The target is a RimJ/RimL family protein N-acetyltransferase from Synergistales, or possibly one domain of it.

Target sequence: MAENRHGLRIAENTPLDTAVLERMIADPEDLYLVWPLAEFPFSHEQWRCELDPATGARSFLVYGEEECPVGHGALAPVRGDRDSVMVRFLYITPELRSRGAGRESLSLLERCAKETMGARRLVLKVRTYNERAMNCYGKFGFREYSREDTLVMMEKEIL

Starting binder sequence: VESKLYQALLRTKTPEAFSRAKRAWLRWLKRNGLYKDVSPESQAAVLAHYRELDGDESPSGGL

Backbone model:
Amino acid sequence: MAENRHGLRIAENTPLDTAVLERMIADPEDLYLVWPLAEFPFSHEQWRCELDPATGARSFLVYGEEECPVGHGALAPVRGDRDSVMVRFLYITPELRSRGAGRESLSLLERCAKETMGARRLVLKVRTYNERAMNCYGKFGFREYSREDTLVMMEKEIL
Amino acid sequence: VESKLYQALLRTKTPEAFSRAKRAWLRWLKRNGLYKDVSPESQAAVLAHYRELDGDESPSGGL
């Protein structure tokens, strides 16, 4: 089955638009899985603070062929590790899940991190009970390097 | 109803149990059109419980 949607692209969400995030991550369970401390209903102030570019955070929207975005991901510097960039808040709309959109989005974010942030490595944190995310990251090539209870830290070298 | 799932959520003792309970509670709220009716106090209690059990503010999200 063709799992890859070769037309996906990312665009930096600048100036930060939290309204698009609210519309896209509308499902309460999805919001919780994207960010367990997210307030509900969606809090624009909370997201603006968390994705504040003054911290080095960069928000990206994922687009397919249609005008509305189909996903999101953020890249952030890692304090004390100039070679690493952290992937945060990865989201794919339900319609594209399990069809390669996660892999394609991570590939686009990886390229962006390498080309625009000098990254040699991607890192992320994921909970073991978020099985969809765990599976996606493993298939993309992330490998666990540390664990605390149900929190797994994963990394992938950027070649 | 909400109070049963909400109370069960606040009694969870592990991060995995919390996650299952919160997801069930959120699904129920959505199904019944009550998601926007949760009081700030109730939401604050749930978030405080999460912090006590899990602590990490920024795991990467679900797909």
């Amino acid at each position: 089955m063709a799992e890859n949607r070769h037309g996906l692209r990312i665009a930096e969400n600048t100036p930060l638009d939290t309204a698009v995030l609210e519309r896209m991550i509308a499902d309460p369970e999805d919001l919780y899985l994207v960010w367990p401390l997210a307030e509900f209903p969606f809090s624009h102030e909370q997201w603006r603070c968390e994705l504040d570019p003054a911290t080095g955070a960069r928000s990206f929207l994922v687009y397919g062929e249609e005008e509305c975005p189909v996903g999101h991901g953020a890249l952030a510097p890692v304090r004390g590790d100039r070679d690493s960039v952290m992937v945060r808040f990865l989201y794919i709309t339900p319609e594209l899940r399990s069809r390669g959109a996660g892999r394609e989005s991570l590939s686009l974010l990886e390229r962006c991190a390498k080309e625009t942030m000098g990254a040699r490595r991607l890192v992320l944190k994921v909970r073991t009970y978020n099985e969809r995310a765990m599976n996606c990251y493993g298939k993309f090539g992330f490998r666990e390097y540390s664990r605390e209870d149900t929190l797994v830290m994963m990394e992938k070298e950027i070649l | 109803v909400e109070s049963k799932l909400y109370q069960a959520l606040l009694r969870t003792k592990t991060p995995e149990a919390f996650s299952r309970a919160k997801r069930a509670w959120l699904r129920w709220l959505k199904r019944n059109g009550l998601y926007k009716d949760v009081s700030p106090e109730s939401q604050a209690a749930v978030l405080a419980h999460y912090r006590e059990l899990d602590g990490d503010e920024s795991p990467s999200g679900g797909l």

All structures and binding effects described here are predicted by computation, and none has been measured in the laboratory.

The first variant introduces K22R and Y35W into the starting binder, the initial reference. Binder Lys22 in helix 2 rests against target Tyr32, and binder Tyr35, in the following loop, against target Pro28 and Phe40. The pair is predicted to impair binding and is dropped. Arg22 adds a hydrogen bond to the target's Pro36 backbone, and Trp35 reaches target Pro41, but binder Arg23 loses its salt bridge to target Glu29 and binder Phe18 leaves target Tyr32. The larger side chains may shift helix 2.

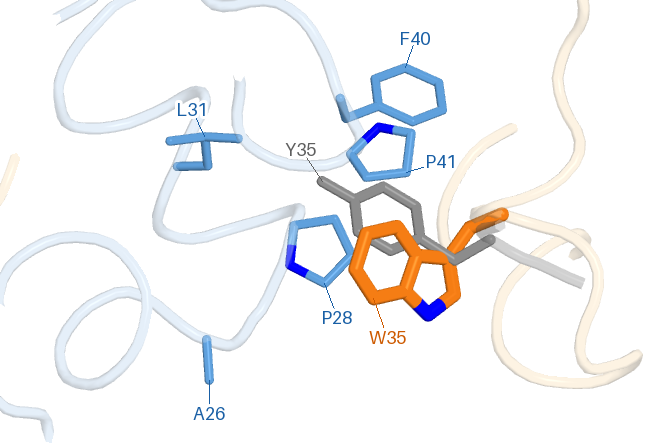
Y35W near target Pro28, Phe40 and Pro41, with the old side chain in gray, the new one in orange and target residues in blue. Each close-up shows one of several predicted models, with close polar atoms joined by dashes; the description keeps to bonds found in a majority of the models.

The next variant combines Y35F, Q43N and E57D. Besides the Tyr35 contacts, these affect Gln43 in helix 3, which packs on target Phe40 and hydrogen-bonds to its backbone, and Glu57, which touches target Leu37 and makes a backbone hydrogen bond to target Trp35. The result is a predicted loss, so the reference stands. Phe35 and Asn43 preserve the earlier contacts, whereas Asp57 loses the hydrogen bond and only grazes Leu37. Contacts with target Leu33, Pro41 and Tyr129 also lapse. Position 57 is a plausible cause, although it is not tested separately.

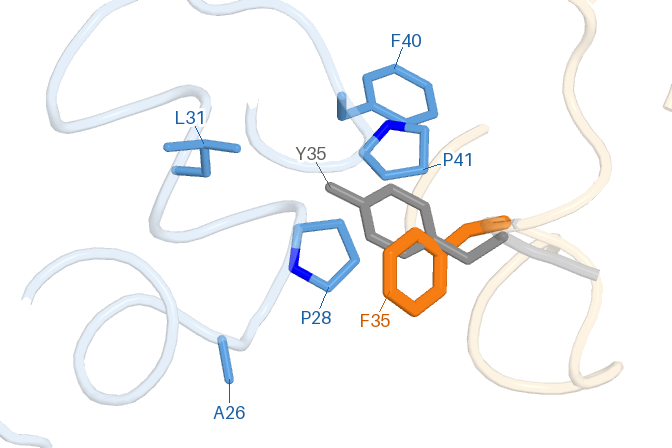
Y35F beside target Pro28, Phe40 and Pro41.

G62I alters the binder's C-terminal loop, where Gly62 makes only glancing contact with target residues including Leu33, Leu90 and Tyr91. This mutation is predicted to strengthen binding, and the variant becomes the reference. Ile62 packs against target Leu33, Tyr91 and Arg97, and its backbone hydrogen-bonds to that of target Leu90 and Ile92. The branched hydrophobic side chain probably fills space that glycine leaves empty and steadies the tail, outweighing a few contacts lost nearby.

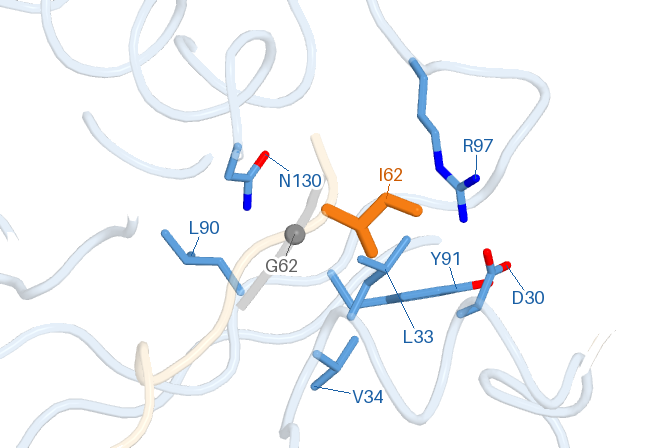
G62I among target Leu33, Leu90, Tyr91 and Arg97.

K30P, L47F and S58T are then made together. Binder Lys30 in helix 2 pairs with target Asp27 and touches Pro28, binder Leu47 in helix 3 lies on target Leu37, and binder Ser58 brushes target Pro36, Lys125 and Arg127. A large predicted loss follows, and the variant is discarded. No reliable bound arrangement emerges, so new contacts cannot be assigned. Proline lacks the amide hydrogen that helical bonding requires and may distort helix 2, but the other mutations could also contribute.

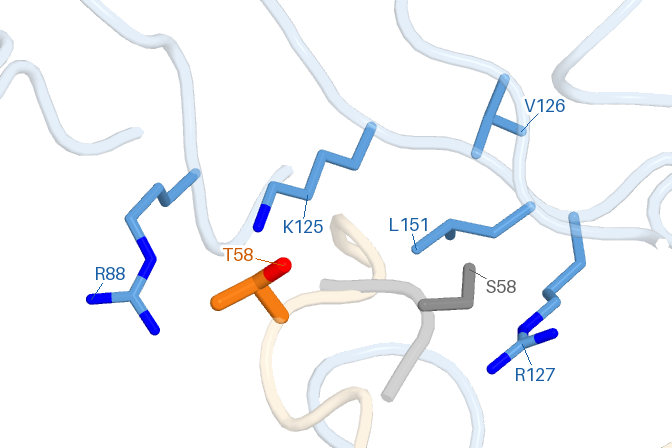
S58T near target Arg88, Lys125 and Arg127, with the variant superimposed on the earlier design's pose.

S19D and K22M both fall in helix 2. Binder Ser19 hydrogen-bonds to target Tyr32 and packs on it and Tyr129, while binder Lys22 contacts only Tyr32. Together they give a predicted gain and enter the reference. Asp19 retains the serine's interactions, and Met22 spans target Tyr32 and Phe40. Binder Gln43 and Leu47 now reach target Glu39, although binder Leu26 leaves Phe40. A flexible, uncharged methionine plausibly suits this aromatic surface better than lysine, but its share of the effect is unknown.

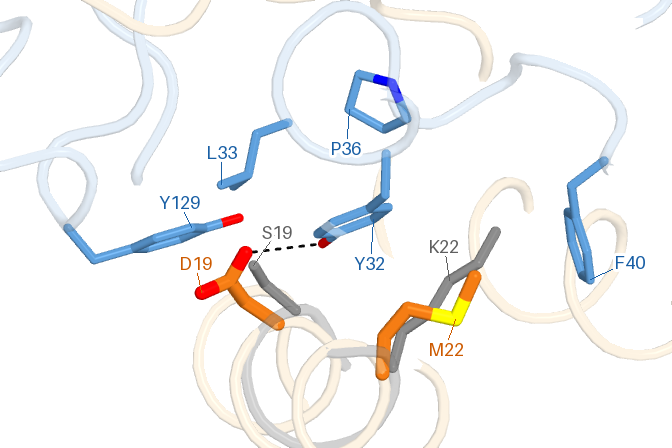
S19D and K22M with target Tyr32, Phe40 and Tyr129.

In helix 3, Y50R and R51L replace a tyrosine that covers target Pro36 and Leu37 and an arginine that also touches Leu37. Predicted binding is essentially unchanged, and neither mutation is kept. Both new residues contact Leu37, but Arg50 gives up Pro36 and brings positive charge close to target Arg127. A new salt bridge between binder Glu57 and Arg127 may offset that cost.

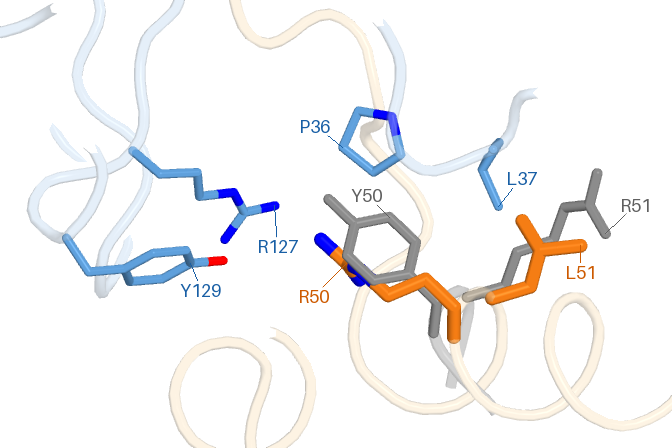
Y50R and R51L near target Pro36, Leu37 and Arg127.

Another variant pairs S58D with L63I. Binder Ser58 lightly touches target Arg88, while the terminal Leu63 packs on target Leu90, Cys136 and Tyr137 and forms a backbone hydrogen bond with Ser98. There is no appreciable predicted change, and the reference is retained. Asp58 finds no stable partner, and Ile63 only skims target Arg97, Ser98 and Arg132. The contacts do not explain why losing the leucine's packing costs so little.

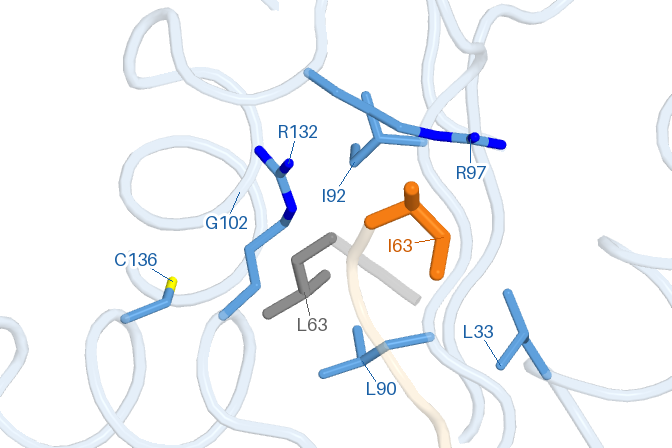
L63I with target Leu90, Arg97, Arg132 and Cys136.

D19I and R23Y return to helix 2, where binder Asp19 hydrogen-bonds to target Tyr32 and touches Tyr129, and binder Arg23 forms a salt bridge with target Glu29 while packing on Tyr32 and Leu33. The combination is predicted to weaken binding greatly and is rejected. Ile19 keeps only Tyr129. Tyr23 lies against target Glu29, Tyr32 and Tyr129 but cannot supply the salt bridge, and binder Pro15 and Glu16 detach from Tyr129. The helix appears to depend on polar anchoring that these replacements cannot provide.

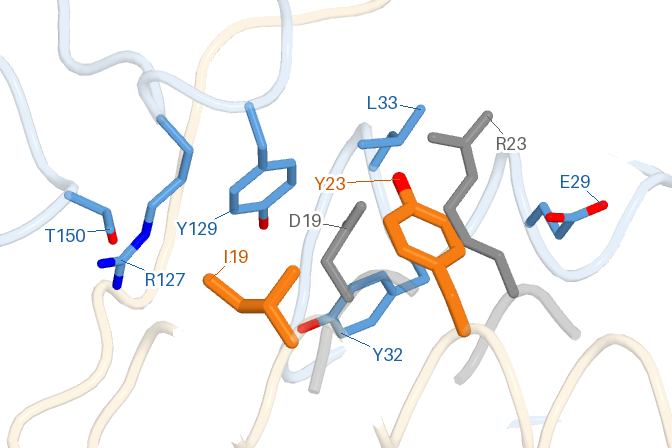
R23Y and D19I facing target Glu29, Tyr32, Leu33 and Tyr129.

The following variant carries W25Y, D54N and E57N. Binder Trp25 in helix 2 touches target Phe40, binder Asp54 in helix 3 forms a salt bridge with target Arg127, and binder Glu57, in a short strand, sits loosely near target Leu37 and Lys125. The set is predicted to improve binding, and all three mutations are carried forward. Tyr25 has no persistent target contact, Asn54 hydrogen-bonds to Arg127, and Asn57 hydrogen-bonds to Lys125 and packs on target Leu151. Binder Leu63 also reaches target Gly102. Although these target residues are basic, well-placed neutral amides may serve as well as acids or better; the individual contributions remain unresolved.

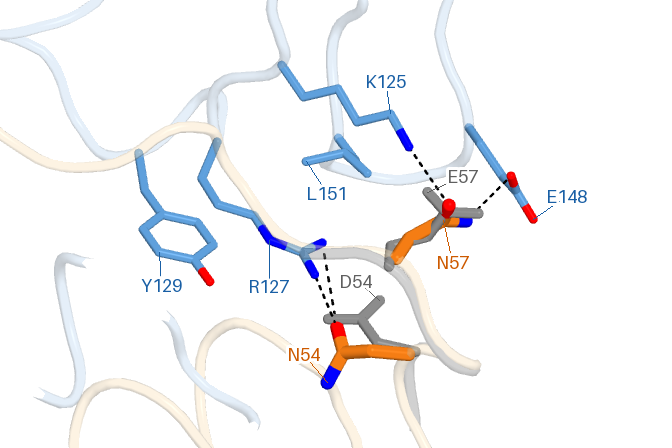
E57N and D54N beside target Lys125, Arg127 and Leu151.

R27E reverses the charge of a helix 2 residue that packs against target Glu29 and forms a salt bridge with it. The reversal produces a predicted loss and is not adopted. Glu27 now places one carboxylate near another. Since this is the only mutation, replacing attraction with repulsion is the likely explanation.

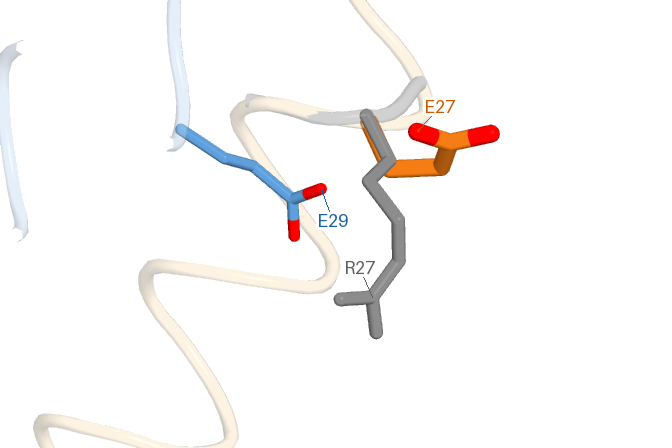
R27E next to target Glu29.

M22Y, Q43F and L63D affect separate parts of the interface. Binder Met22 spans target Tyr32 and Phe40, binder Gln43 contacts target Glu39 and hydrogen-bonds to the Phe40 backbone, and binder Leu63 nestles among target Leu90, Gly102, Leu106 and Tyr137. The predicted loss is large, leaving the reference in place. Tyr22 retains only Tyr32, Phe43 only its packing on Phe40, and Asp63 touches just target Cys136. Helix 2 also loses contacts with target Pro28, Glu29 and Tyr32. A carboxylate is probably ill suited to the leucine's largely nonpolar site, and the added rings may compound the problem.

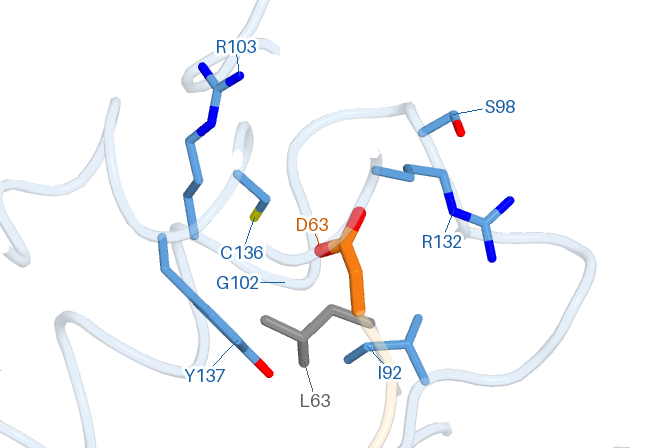
L63D near target Gly102, Cys136 and Tyr137.

Y50R is next paired with L63E, replacing the tyrosine on target Pro36 and Leu37 and the same terminal leucine. This variant is predicted to impair binding and is set aside. Arg50 again approaches target Arg127, Glu63 makes no lasting contact, and binder Asn57 loses its hydrogen bond to target Lys125. Because Y50R was tolerated earlier, suspicion falls on the acidic residue at 63, although the background and partner mutation differ.

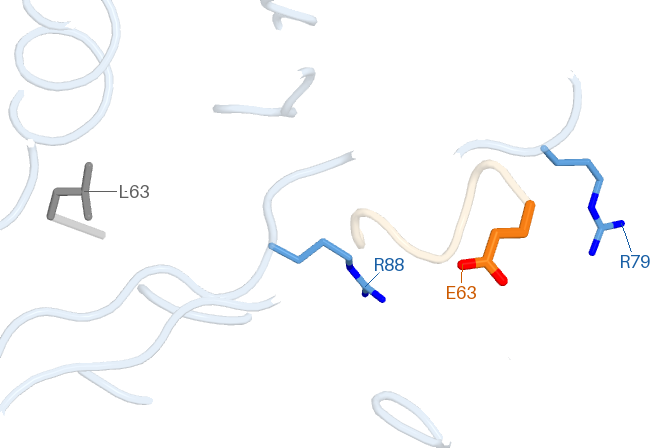
L63E with target Arg79 and Arg88, with the old binder superimposed on the new pose.

K36A shortens a binder loop residue that rests on target Pro41. The predicted effect is negligible, and the reference keeps its lysine. Ala36 scarcely reaches the proline, which suggests that this contact contributes little.

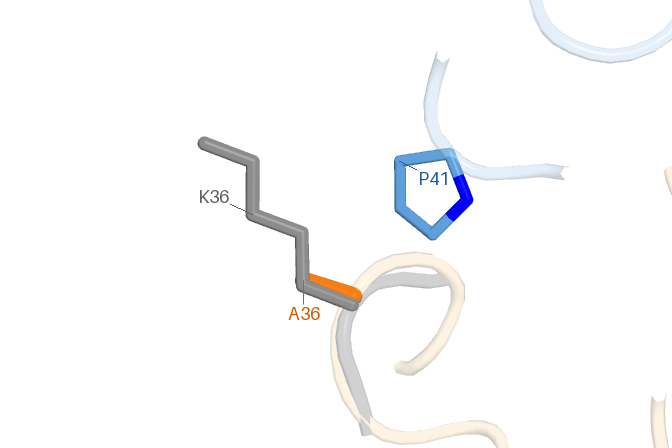
K36A beside target Pro41.

Q43L and S58D replace the glutamine that contacts target Glu39 and Phe40 and a serine that lies loosely along target Trp35, Pro36, Leu37 and Lys125. Binding is predicted to stay about the same, so neither is retained. Leu43 preserves the packing but lacks the hydrogen bond to the Phe40 backbone. Asp58 now hydrogen-bonds to Trp35 and forms a salt bridge with target Arg88, while binder Leu63 loses target Tyr137. These changes may cancel, though neither variant containing Asp58 shows a net benefit.

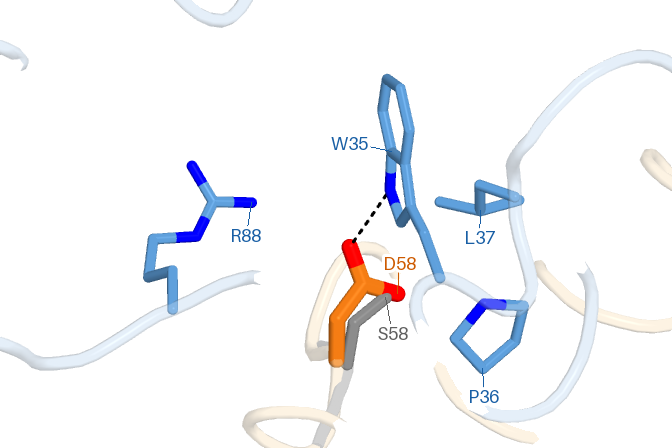
S58D among target Trp35, Pro36, Leu37 and Arg88.

L26F and K30D lie a turn apart in helix 2. Binder Leu26 covers target Pro28, Glu29 and Tyr32, and binder Lys30 pairs with target Asp27 and touches Pro28. The variant is predicted to be roughly neutral and is not carried forward. Phe26 extends to target Phe40, which binder Met22 relinquishes, and Asp30 keeps Pro28 but faces the like charge of Asp27. Either that salt bridge matters little or the phenylalanine compensates for its removal.

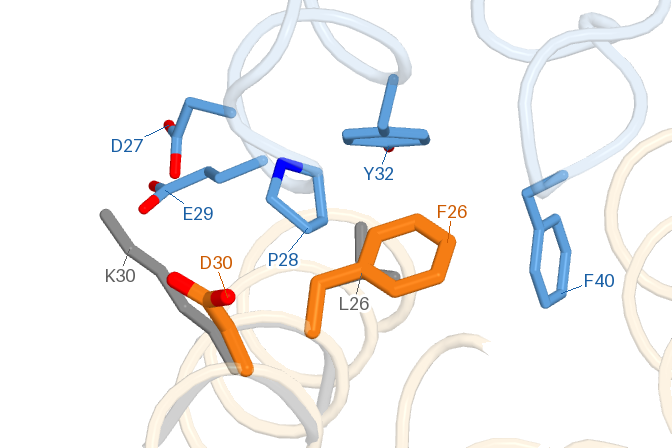
L26F and K30D with target Asp27, Pro28, Tyr32 and Phe40.

D56L and S60D change loop residues on either side of the binder's short strand. Asp56 only grazes target Leu37, whereas Ser60 hydrogen-bonds through its side chain to the target backbone at Val87 and Lys125, and through its own backbone to target Phe89, Leu90 and Lys125. The pair is predicted to weaken binding and is dropped. Leu56 remains marginal. Asp60 gains a salt bridge with target Arg88 and packs on Trp35, but of the backbone partners it keeps only Phe89. The small serine probably fits between the target's backbone segments in a way that aspartate cannot.

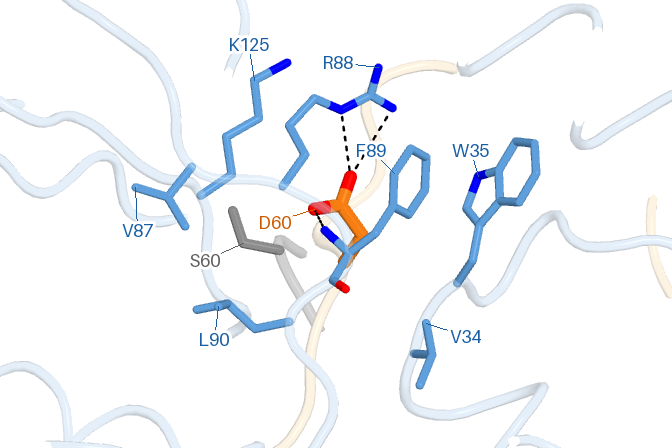
S60D with target Trp35, Val87, Arg88, Phe89 and Lys125.

Y35F, now tested alone, removes the hydroxyl from the binder ring that packs on target Pro28, Phe40 and Pro41. No meaningful change in binding is predicted, and the tyrosine stays. Phe35 makes the same contacts, so the ring appears to be what matters. This suggests that the earlier predicted loss involving Y35F came from its companion mutations.

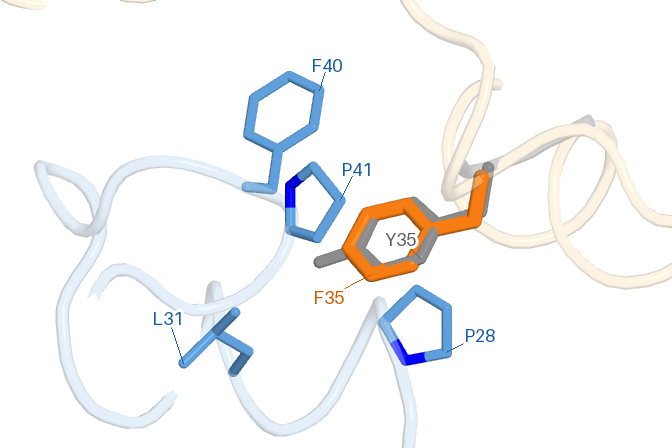
Y35F against target Pro28, Phe40 and Pro41.

The best design overall is the last reference, which carries S19D, K22M, W25Y, D54N, E57N and G62I. It is predicted to bind far more strongly than the starting binder, and its interface is modelled with confidence.

Final binder sequence: VESKLYQALLRTKTPEAFDRAMRAYLRWLKRNGLYKDVSPESQAAVLAHYRELNGDNSPSGIL

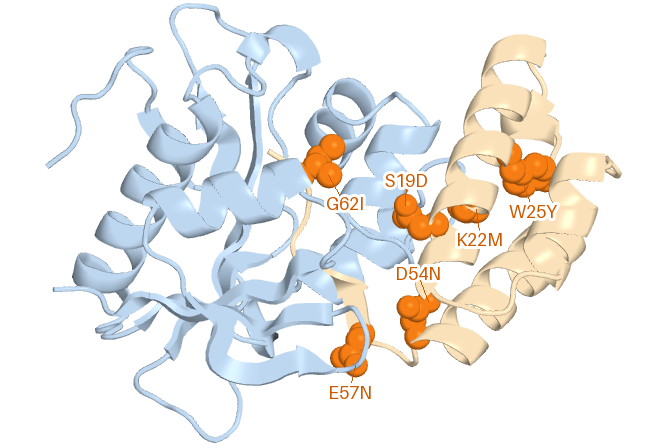
The final complex, with the target in pale blue, the binder in pale orange and side chains that differ from the start as orange spheres.

For this target, the predictions favor a binder whose helix 2 combines polar anchors with nonpolar packing: a small hydrogen-bonding residue at 19 for target Tyr32, methionine at 22 across target Tyr32 and Phe40, and arginines at 23 and 27 facing target Glu29. Leucine or phenylalanine at 26 and tyrosine or phenylalanine at 35 cover the surface around target Pro28, while helix 3 lies over target Leu37. Asparagines at 54 and 57, favored as part of a group, engage target Arg127 and Lys125. In the tail, the predictions favor serine at 60 for backbone hydrogen bonding, isoleucine at 62 against target Leu33 and Tyr91, and an aliphatic residue at 63.

The clearest feature to avoid is an acid at 27. Acids at 60 or 63, proline at 30, and combined replacement of the polar anchors at 19 and 23 also accompany predicted losses, as do larger side chains at 22, though each was tested only alongside other mutations.